The target was thiamine diphosphokinase from Archaea.

Target sequence: MRAFVWCNGDLPSEEIIFNLGEISPLFAVDGGADKARTLGFDVIEIFGDLDSVDIEKYTTKKTLLESQKISDLTKTIGELSERGFTEFDILGAEGGDTGHMLGVWGSLAEISVDLTIRLYHENSTTHRITSASGNFEINMEKDRIFSVFALSKCQNVCVKGAKWEIKNEEFDLSTKGLHNKSLGDPITISGNGILALIIEN

Starting minibinder sequence: FREEVLEFIAESEAFIDEMQAVIDRPSSKKELREAIAATQARMGRTRGVIAEVDEKTGDIELIEMLYDVMQELNKRLMKLFKLAQ

Predicted structure:
């Protein structure tokens, strides 16, 4: 089952939203409900601590997530995973202060490797790649800029079919794999750990 | 003021029917682009009306009706974009 999750960050572009097709079922984290609603999307449930959303103006189902030890995004995905969702398209996870932006990446590192996660930003799309993904294959326009970034210590990292290939390297928090380029051929990415494939639009 | 908002909702519902008619017929790309622009404009006005209702009265029932209008407008906007590509 695939879920869409709208967070309280910067709005994605209309082109990105259009290219997603039907955005349903749609869930929101905190003030992400306001963001989605303003664009005319039907949010079926709102998650979080609910301090940043004007809850009295919603008849929508609300689920309070009280833990302060992990992000509202991580808690929301955990709850939806327990309901049988295994694939997540996340909007509005960009923007805010620097700590919030880093917190989104921390969430990607914390979430179960069995879950498929994509982030859609104004100028980029991110695919979370885990060991459960196997060999991740994707096609991009020739000359498209992309980065492969380690969210955990990763072993046996391979990037094939790109301008700068990576052959069985160890990745940790570093600048390895940044600002690669598509040749227009299929690109294969693999590794033992959690990687972020960030594609510039 | 409530009466003005209800009139705006009725006008918006009529507009939505007009946009559905554009979707349902073999419209030219020019007609589709004009319909897109008109729909975006009405969505902008609807956001303004929502803000005004919230500021002046906070009438939750009217706000929900206006968000329903937003949802119906957005459905047509997405269909118009698909047809216009």
């Amino acid at each position: 089952m695939r879920a869409f999750v709208w967070c309280n960050g910067d709005l994605p572009s209309e082109e990105i939203i259009f290219n997603l097709g039907e955005i349903s079922p749609l869930f929101a984290v905190d003030g992400g409900a306001d963001k989605a609603r303003t664009l005319g999307f039907d949010v079926i449930e709102i998650f979080g601590d609910l301090d940043s959303v004007d809850i009295e103006k919603y008849t929508t189902k609300k689920t309070l997530l009280e833990s302060q030890k992990i992000s509202d995004l991580t808690k929301t995905i955990g709850e939806l995973s327990e309901r049988g969702f295994t694939e997540f398209d996340i909007l509005g996870a960009e923007g805010g202060d620097t700590g919030h932006m880093l917190g989104v990446w921390g969430s990607l590192a914390e979430i179960s490797v069995d879950l498929t996660i994509r982030l859609y930003h104004e100028n980029s799309t991110t695919h979370r790649i885990t060991s459960a993904s196997g060999n991740f294959e994707i096609n991009m326009e020739k000359d498209r800029i992309f980065s492969v970034f380690a969210l955990s210590k990763c072993q046996n990292v391979c990037v094939k079919g790109a301008k700068w290939e990576i052959k069985n390297e160890e990745f940790d928090l570093s600048t390895k794999g940044l600002h690669n380029k598509s040749l227009g051929d299929p690109i294969t990415i693999s590794g033992n750990g959690i990687l972020a494939l960030i594609i510039e639009n | 003021f409530r009466e003005e908002v209800l009139e705006f909702i009725a006008e918006s519902e009529a507009f939505i029917d007009e946009m559905q008619a554009v979707i349902d017929r073999p419209s030219s790309k020019k007609e589709l682009r004009e319909a897109i622009a008109a729909t975006q404009a009405r969505m902008g006005r609807t956001r303004g009306v929502i803000a005004e209702v919230d500021e002046k009265t906070g009438d939750i029932e009217l706000i929900e009706m206006l968000y329903d209008v937003m949802q119906e407008l957005n459905k047509r906007l997405m269909k118009l974009f698909k047809l216009a590509q």

Every structure and outcome here was computed by a prediction model, and none was measured in an assay.

The first step changed the binder's Met70, on helix 3, to Leu, and the model suggested that this left affinity higher than before. Methionine had only grazed the target's Thr38, Leu39 and Gly40, whereas leucine settled against Thr38 and Gly40, where a target helix gives way to a loop. Its compact, branched shape probably fitted that corner better. The binder's Glu64 also gained a hydrogen bond to the target's Thr59. This variant became the working design.

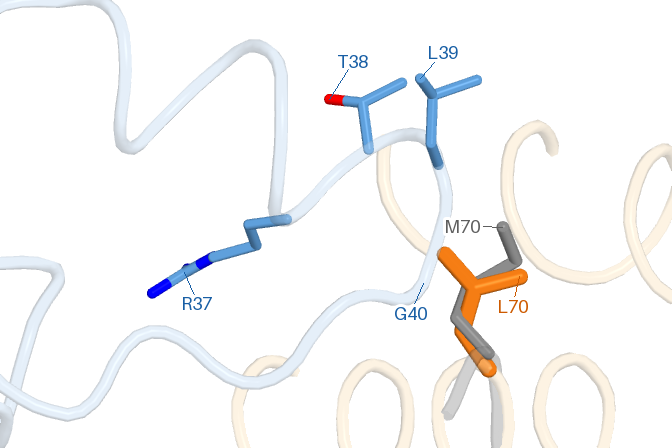
Met70 to Leu, with the old side chain in gray, the new one in orange and the target's Arg37, Thr38, Leu39 and Gly40 in blue. Each close-up shows one of several predicted models, with close polar atoms joined by dashes; the text goes by what most predictions agree on, which may be fewer bonds.

After Asp54 to Pro, on the binder's helix 2, predicted affinity was reduced. Aspartate had formed a salt bridge with the target's Lys57, and proline found no lasting contact. Losing the charge pair was a likely cause, though proline may also have strained the helix. Asp54 stayed.

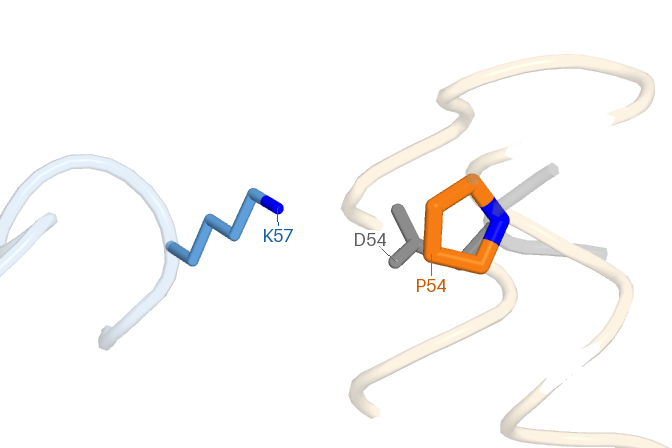
Asp54 to Pro, with the target's Lys57.

With Arg42 to Gln, also on helix 2, computed binding came out about equal to that of the working design. Neither side chain engaged the target consistently, so this charge apparently mattered little to the interface. The edit was not carried forward.

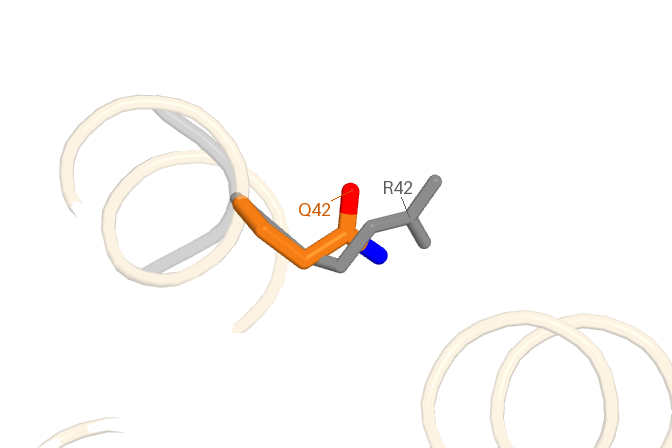
Arg42 to Gln, with no target residue near enough to draw.

The Leu70 to Lys variant was built from the working design and was predicted to be by far the weaker binder. Leucine had rested on the target's Thr38 and Gly40, but with lysine the model could not place the binder reliably. Burying a charge at a spot that had accepted two nonpolar side chains was presumably too costly. Leu70 was kept.

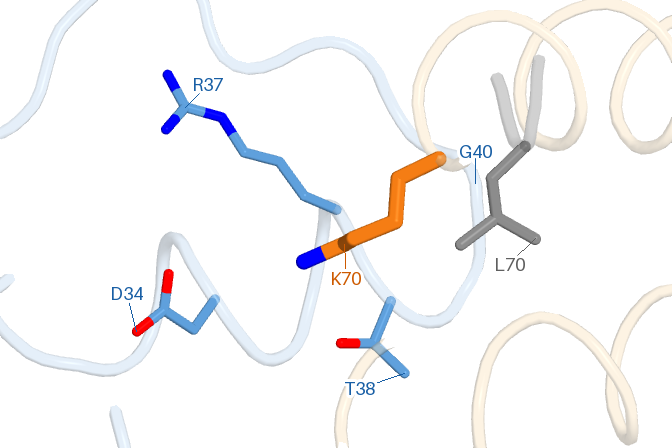
Leu70 to Lys, with the target's Asp34, Arg37, Thr38 and Gly40.

The model suggested that Gln71 to Val, on the binder's helix 3, raised affinity. Both side chains lay against the target's Asp42, so the contacts did not explain the gain. One possibility was that the short valine had less freedom to lose on binding than the flexible glutamine. Val71 joined the working design.

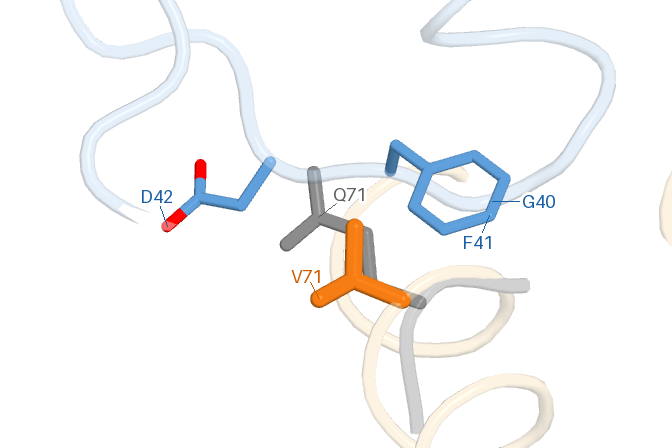
Gln71 to Val, with the target's Gly40, Phe41 and Asp42.

Computed affinity fell after Val71 to Leu. Leucine still met the target's Asp42 and also reached Phe41, but the binder lost the packing of Glu64 against the target's Thr59 and of Leu70 against Gly40. The extra bulk may have nudged the helix out of position. Since valine outdid both glutamine and leucine, compactness seemed to count for more than hydrophobicity alone, and Val71 remained.

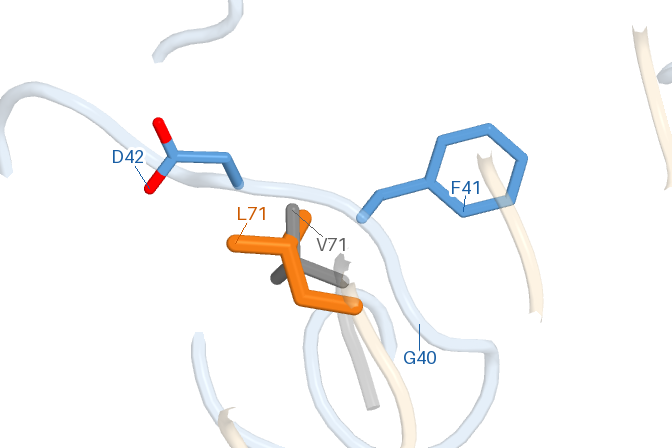
Val71 to Leu, with the target's Gly40, Phe41 and Asp42.

With Phe81 to Arg, near the end of the binder's helix 3, modelled binding came out far weaker than for the working design. The phenylalanine ring had leaned on the target's Phe18, and the arginine variant had no dependable bound arrangement. A charged, strongly hydrated group was probably a poor partner for that aromatic surface. The edit was dropped.

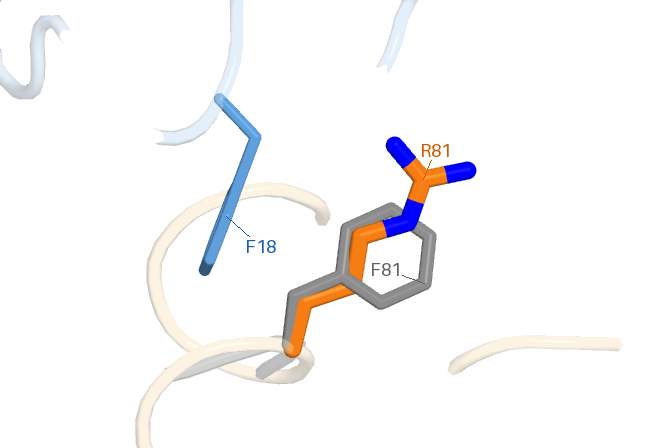
Phe81 to Arg, overlaid on the earlier design's pose, with the target's Phe18.

The next step made the Arg47 to Ser variant, on helix 2, and it was predicted to be much the weaker binder. Arginine had donated a hydrogen bond to the backbone of the target's Thr38, which serine was presumably too short to reach. The binder's Leu70 also came away from Thr38, and a new contact between its Val71 and the target's Gly40 did not compensate. Arg47 was retained.

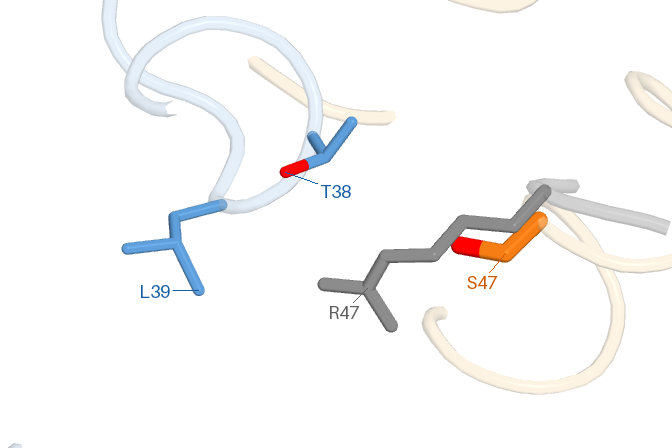
Arg47 to Ser, with the target's Thr38 and Leu39.

According to the model, Arg47 to Met left affinity far lower than in the working design. Where arginine had bonded to the target's Thr38 backbone, the methionine variant could not be positioned with any certainty. Methionine is long but has no side-chain donor, while serine has a donor but is short, so the position appeared to need both properties. Arginine again stayed.

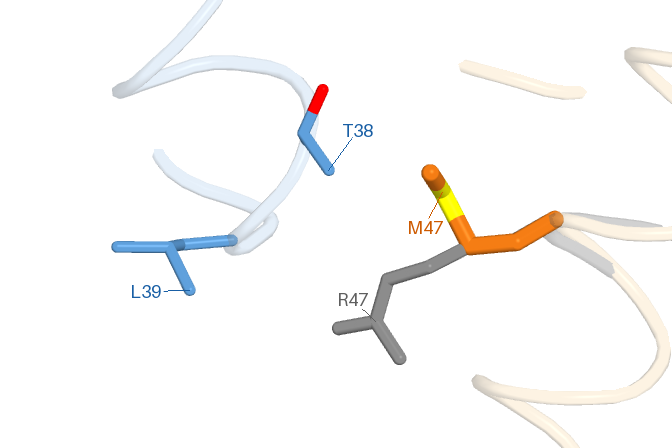
Arg47 to Met, overlaid on the earlier design's pose, with the target's Thr38 and Leu39.

After Ile60 to Glu, early in the binder's helix 3, expected affinity was reduced. Isoleucine had just brushed the target's Glu56, and glutamate made similarly faint contact with Glu56 and Lys57. Such light contacts explained little, although repulsion from Glu56 might have outweighed any attraction to Lys57. The working design kept Ile60.

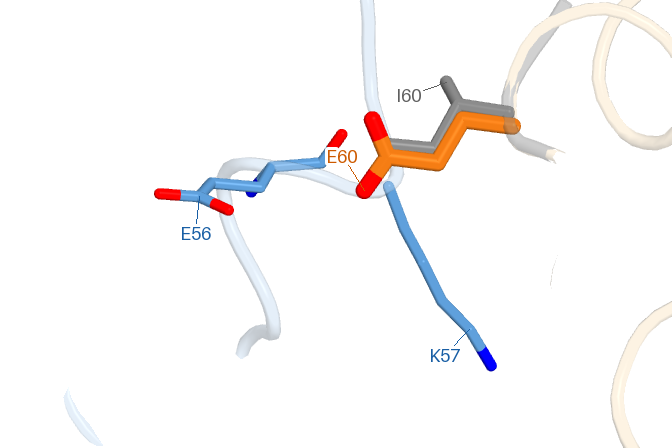
Ile60 to Glu, with the target's Glu56 and Lys57.

With Glu64 to Arg, a turn further along, predicted binding came out far weaker. Glutamate had formed a salt bridge with the target's Arg37 while hydrogen bonding to Thr59 and lying against it. Arginine still touched Thr59 and bonded to the backbone of the target's Glu56 and Tyr58, and the binder's Ile60 now rested on Glu56. These contacts apparently could not offset losing the salt bridge and bringing a like charge near Arg37. Glu64 was kept.

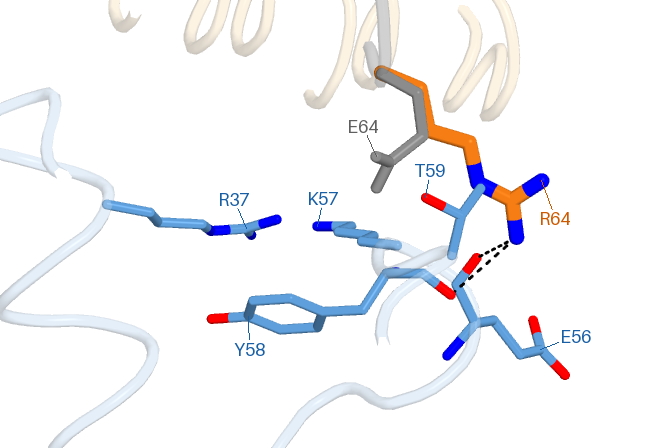
Glu64 to Arg, with the target's Arg37, Glu56, Lys57, Tyr58 and Thr59.

The Phe81 to Asp variant, built from the working design, was modelled as a much weaker binder. The ring that had covered the target's Phe18 was gone, and no trustworthy placement emerged. Since positive and negative replacements had fared alike, the likely problem was trading a nonpolar ring for a charge of either sign. Phe81 stayed.

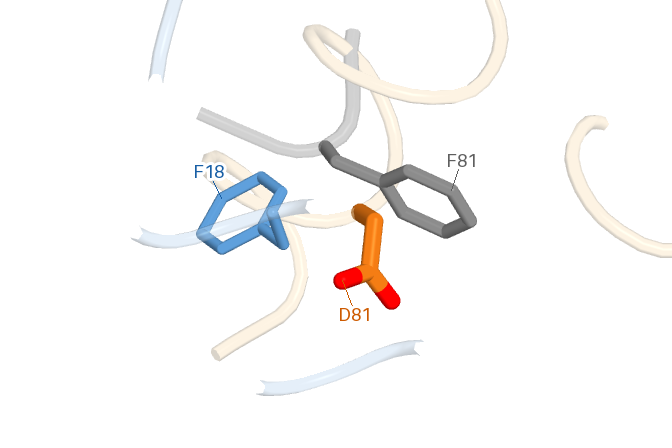
Phe81 to Asp, overlaid on the earlier design's pose, with the target's Phe18.

The model indicated that Gln40 to Arg, on the binder's helix 2, left affinity higher than before. Glutamine had hydrogen bonded to the target's Glu14 in the starting complex but had no persistent partner in the working design. Arginine formed a salt bridge with Glu14, plausibly helped by its longer reach. Packing also appeared between binder Arg47 and target Thr38, binder Leu77 and target Phe18, and binder Met78 and target Phe41, while the binder's Gln85 slipped off Phe18. Arg40 was carried forward.

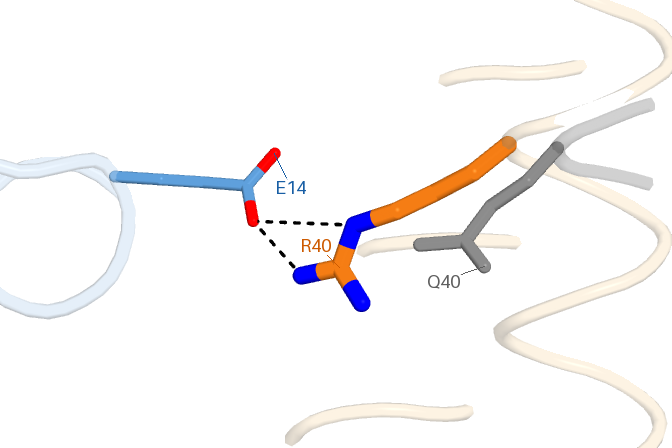
Gln40 to Arg, with the target's Glu14.

Predicted affinity was essentially unchanged after Tyr67 to Phe, on the binder's helix 3. Either ring lay against the target's Arg37, suggesting that the hydroxyl added little. The binder's Ile60 lost its contact with the target's Lys57 at no evident net cost. Tyr67 remained in the working design.

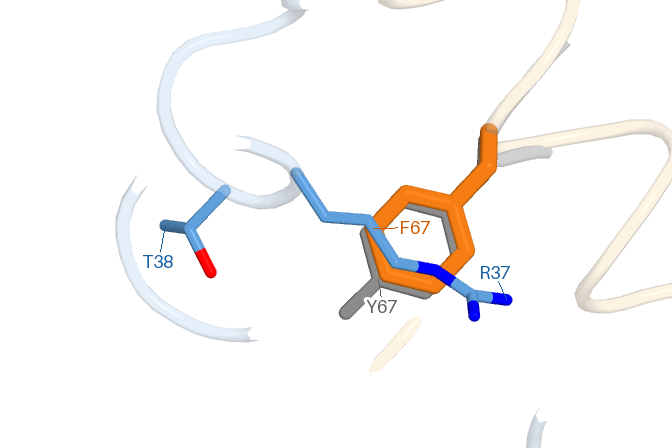
Tyr67 to Phe, with the target's Arg37 and Thr38.

With Gln85 to His, at the binder's C terminus, computed binding came out about level with the working design. Glutamine had only skimmed the target's Asn19, and histidine held no regular contact, so there was probably little to gain or lose at this loose end. The edit was not adopted.

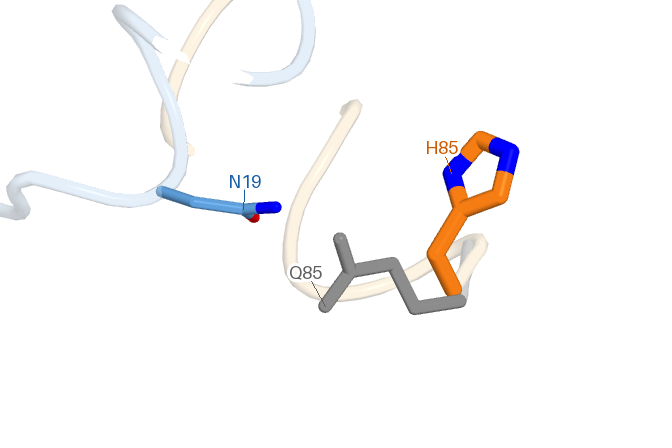
Gln85 to His, with the target's Asn19.

The Met78 to Trp variant, on helix 3 of the working design, was predicted to be the weaker binder. Methionine had touched both Phe18 and Phe41 of the target. Tryptophan kept Phe18 but exchanged Phe41 for Gly21 and Glu22, perhaps because its large, rigid ring could not fit where the flexible methionine had. Met78 was retained.

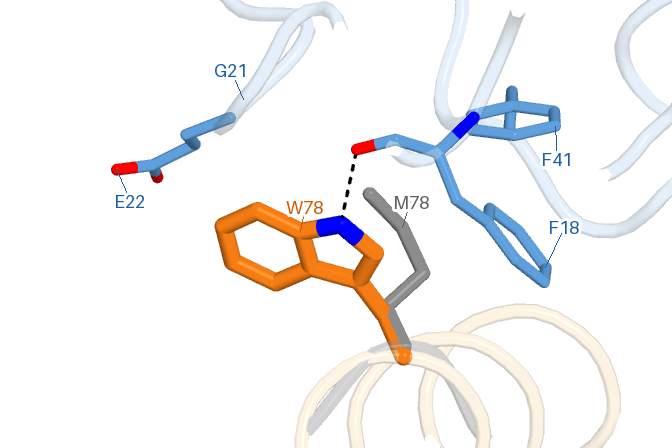
Met78 to Trp, with the target's Phe18, Gly21, Glu22 and Phe41.

The best design overall combined Met70 to Leu, Gln71 to Val and Gln40 to Arg. It was predicted to bind far better than the starting design, and its interface was modelled with confidence.

Final sequence: FREEVLEFIAESEAFIDEMQAVIDRPSSKKELREAIAATRARMGRTRGVIAEVDEKTGDIELIEMLYDVLVELNKRLMKLFKLAQ

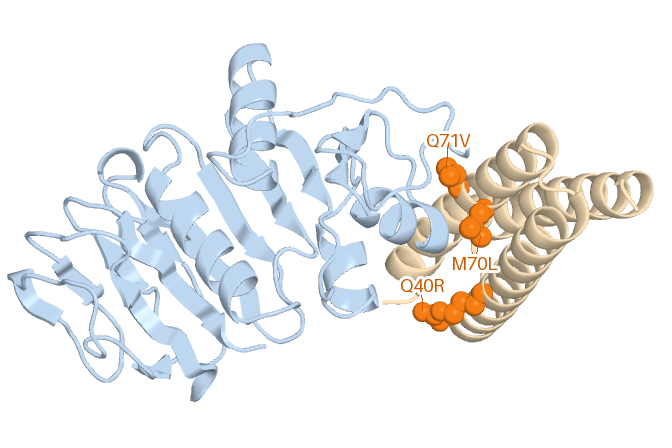
The whole final complex, with the target in pale blue, the binder in pale orange and the side chains that differ from the start as orange spheres.

Against this target, the predictions favored a binder with well-fitted nonpolar side chains along helix 3. That meant leucine at position 70 against the target's Thr38 and Gly40, and a compact valine at 71 against Asp42. Further along, they preferred phenylalanine at 81 on the target's Phe18 and a flexible methionine at 78 spanning Phe18 and Phe41. Either tyrosine or phenylalanine served at 67. The binder's Asn74, bonded to the target's Gly40 backbone, and its Leu77, against Phe18, also belonged to the interface but were never varied.

Around that packing, the predictions favored complementary charges, with the binder's Arg40, Asp54 and Glu64 facing the target's Glu14, Lys57 and Arg37 respectively, and a long hydrogen bond donor, Arg47, reaching the target's Thr38 backbone. The edits at binder positions 42 and 85 made little difference. The changes most to be avoided, by predicted binding, were a charged residue such as lysine at 70, either charge at 81, a charge reversal at 64 and the loss of arginine at 47. Proline at 54, glutamate at 60 and extra bulk at 71 or 78 carried smaller but clear predicted costs.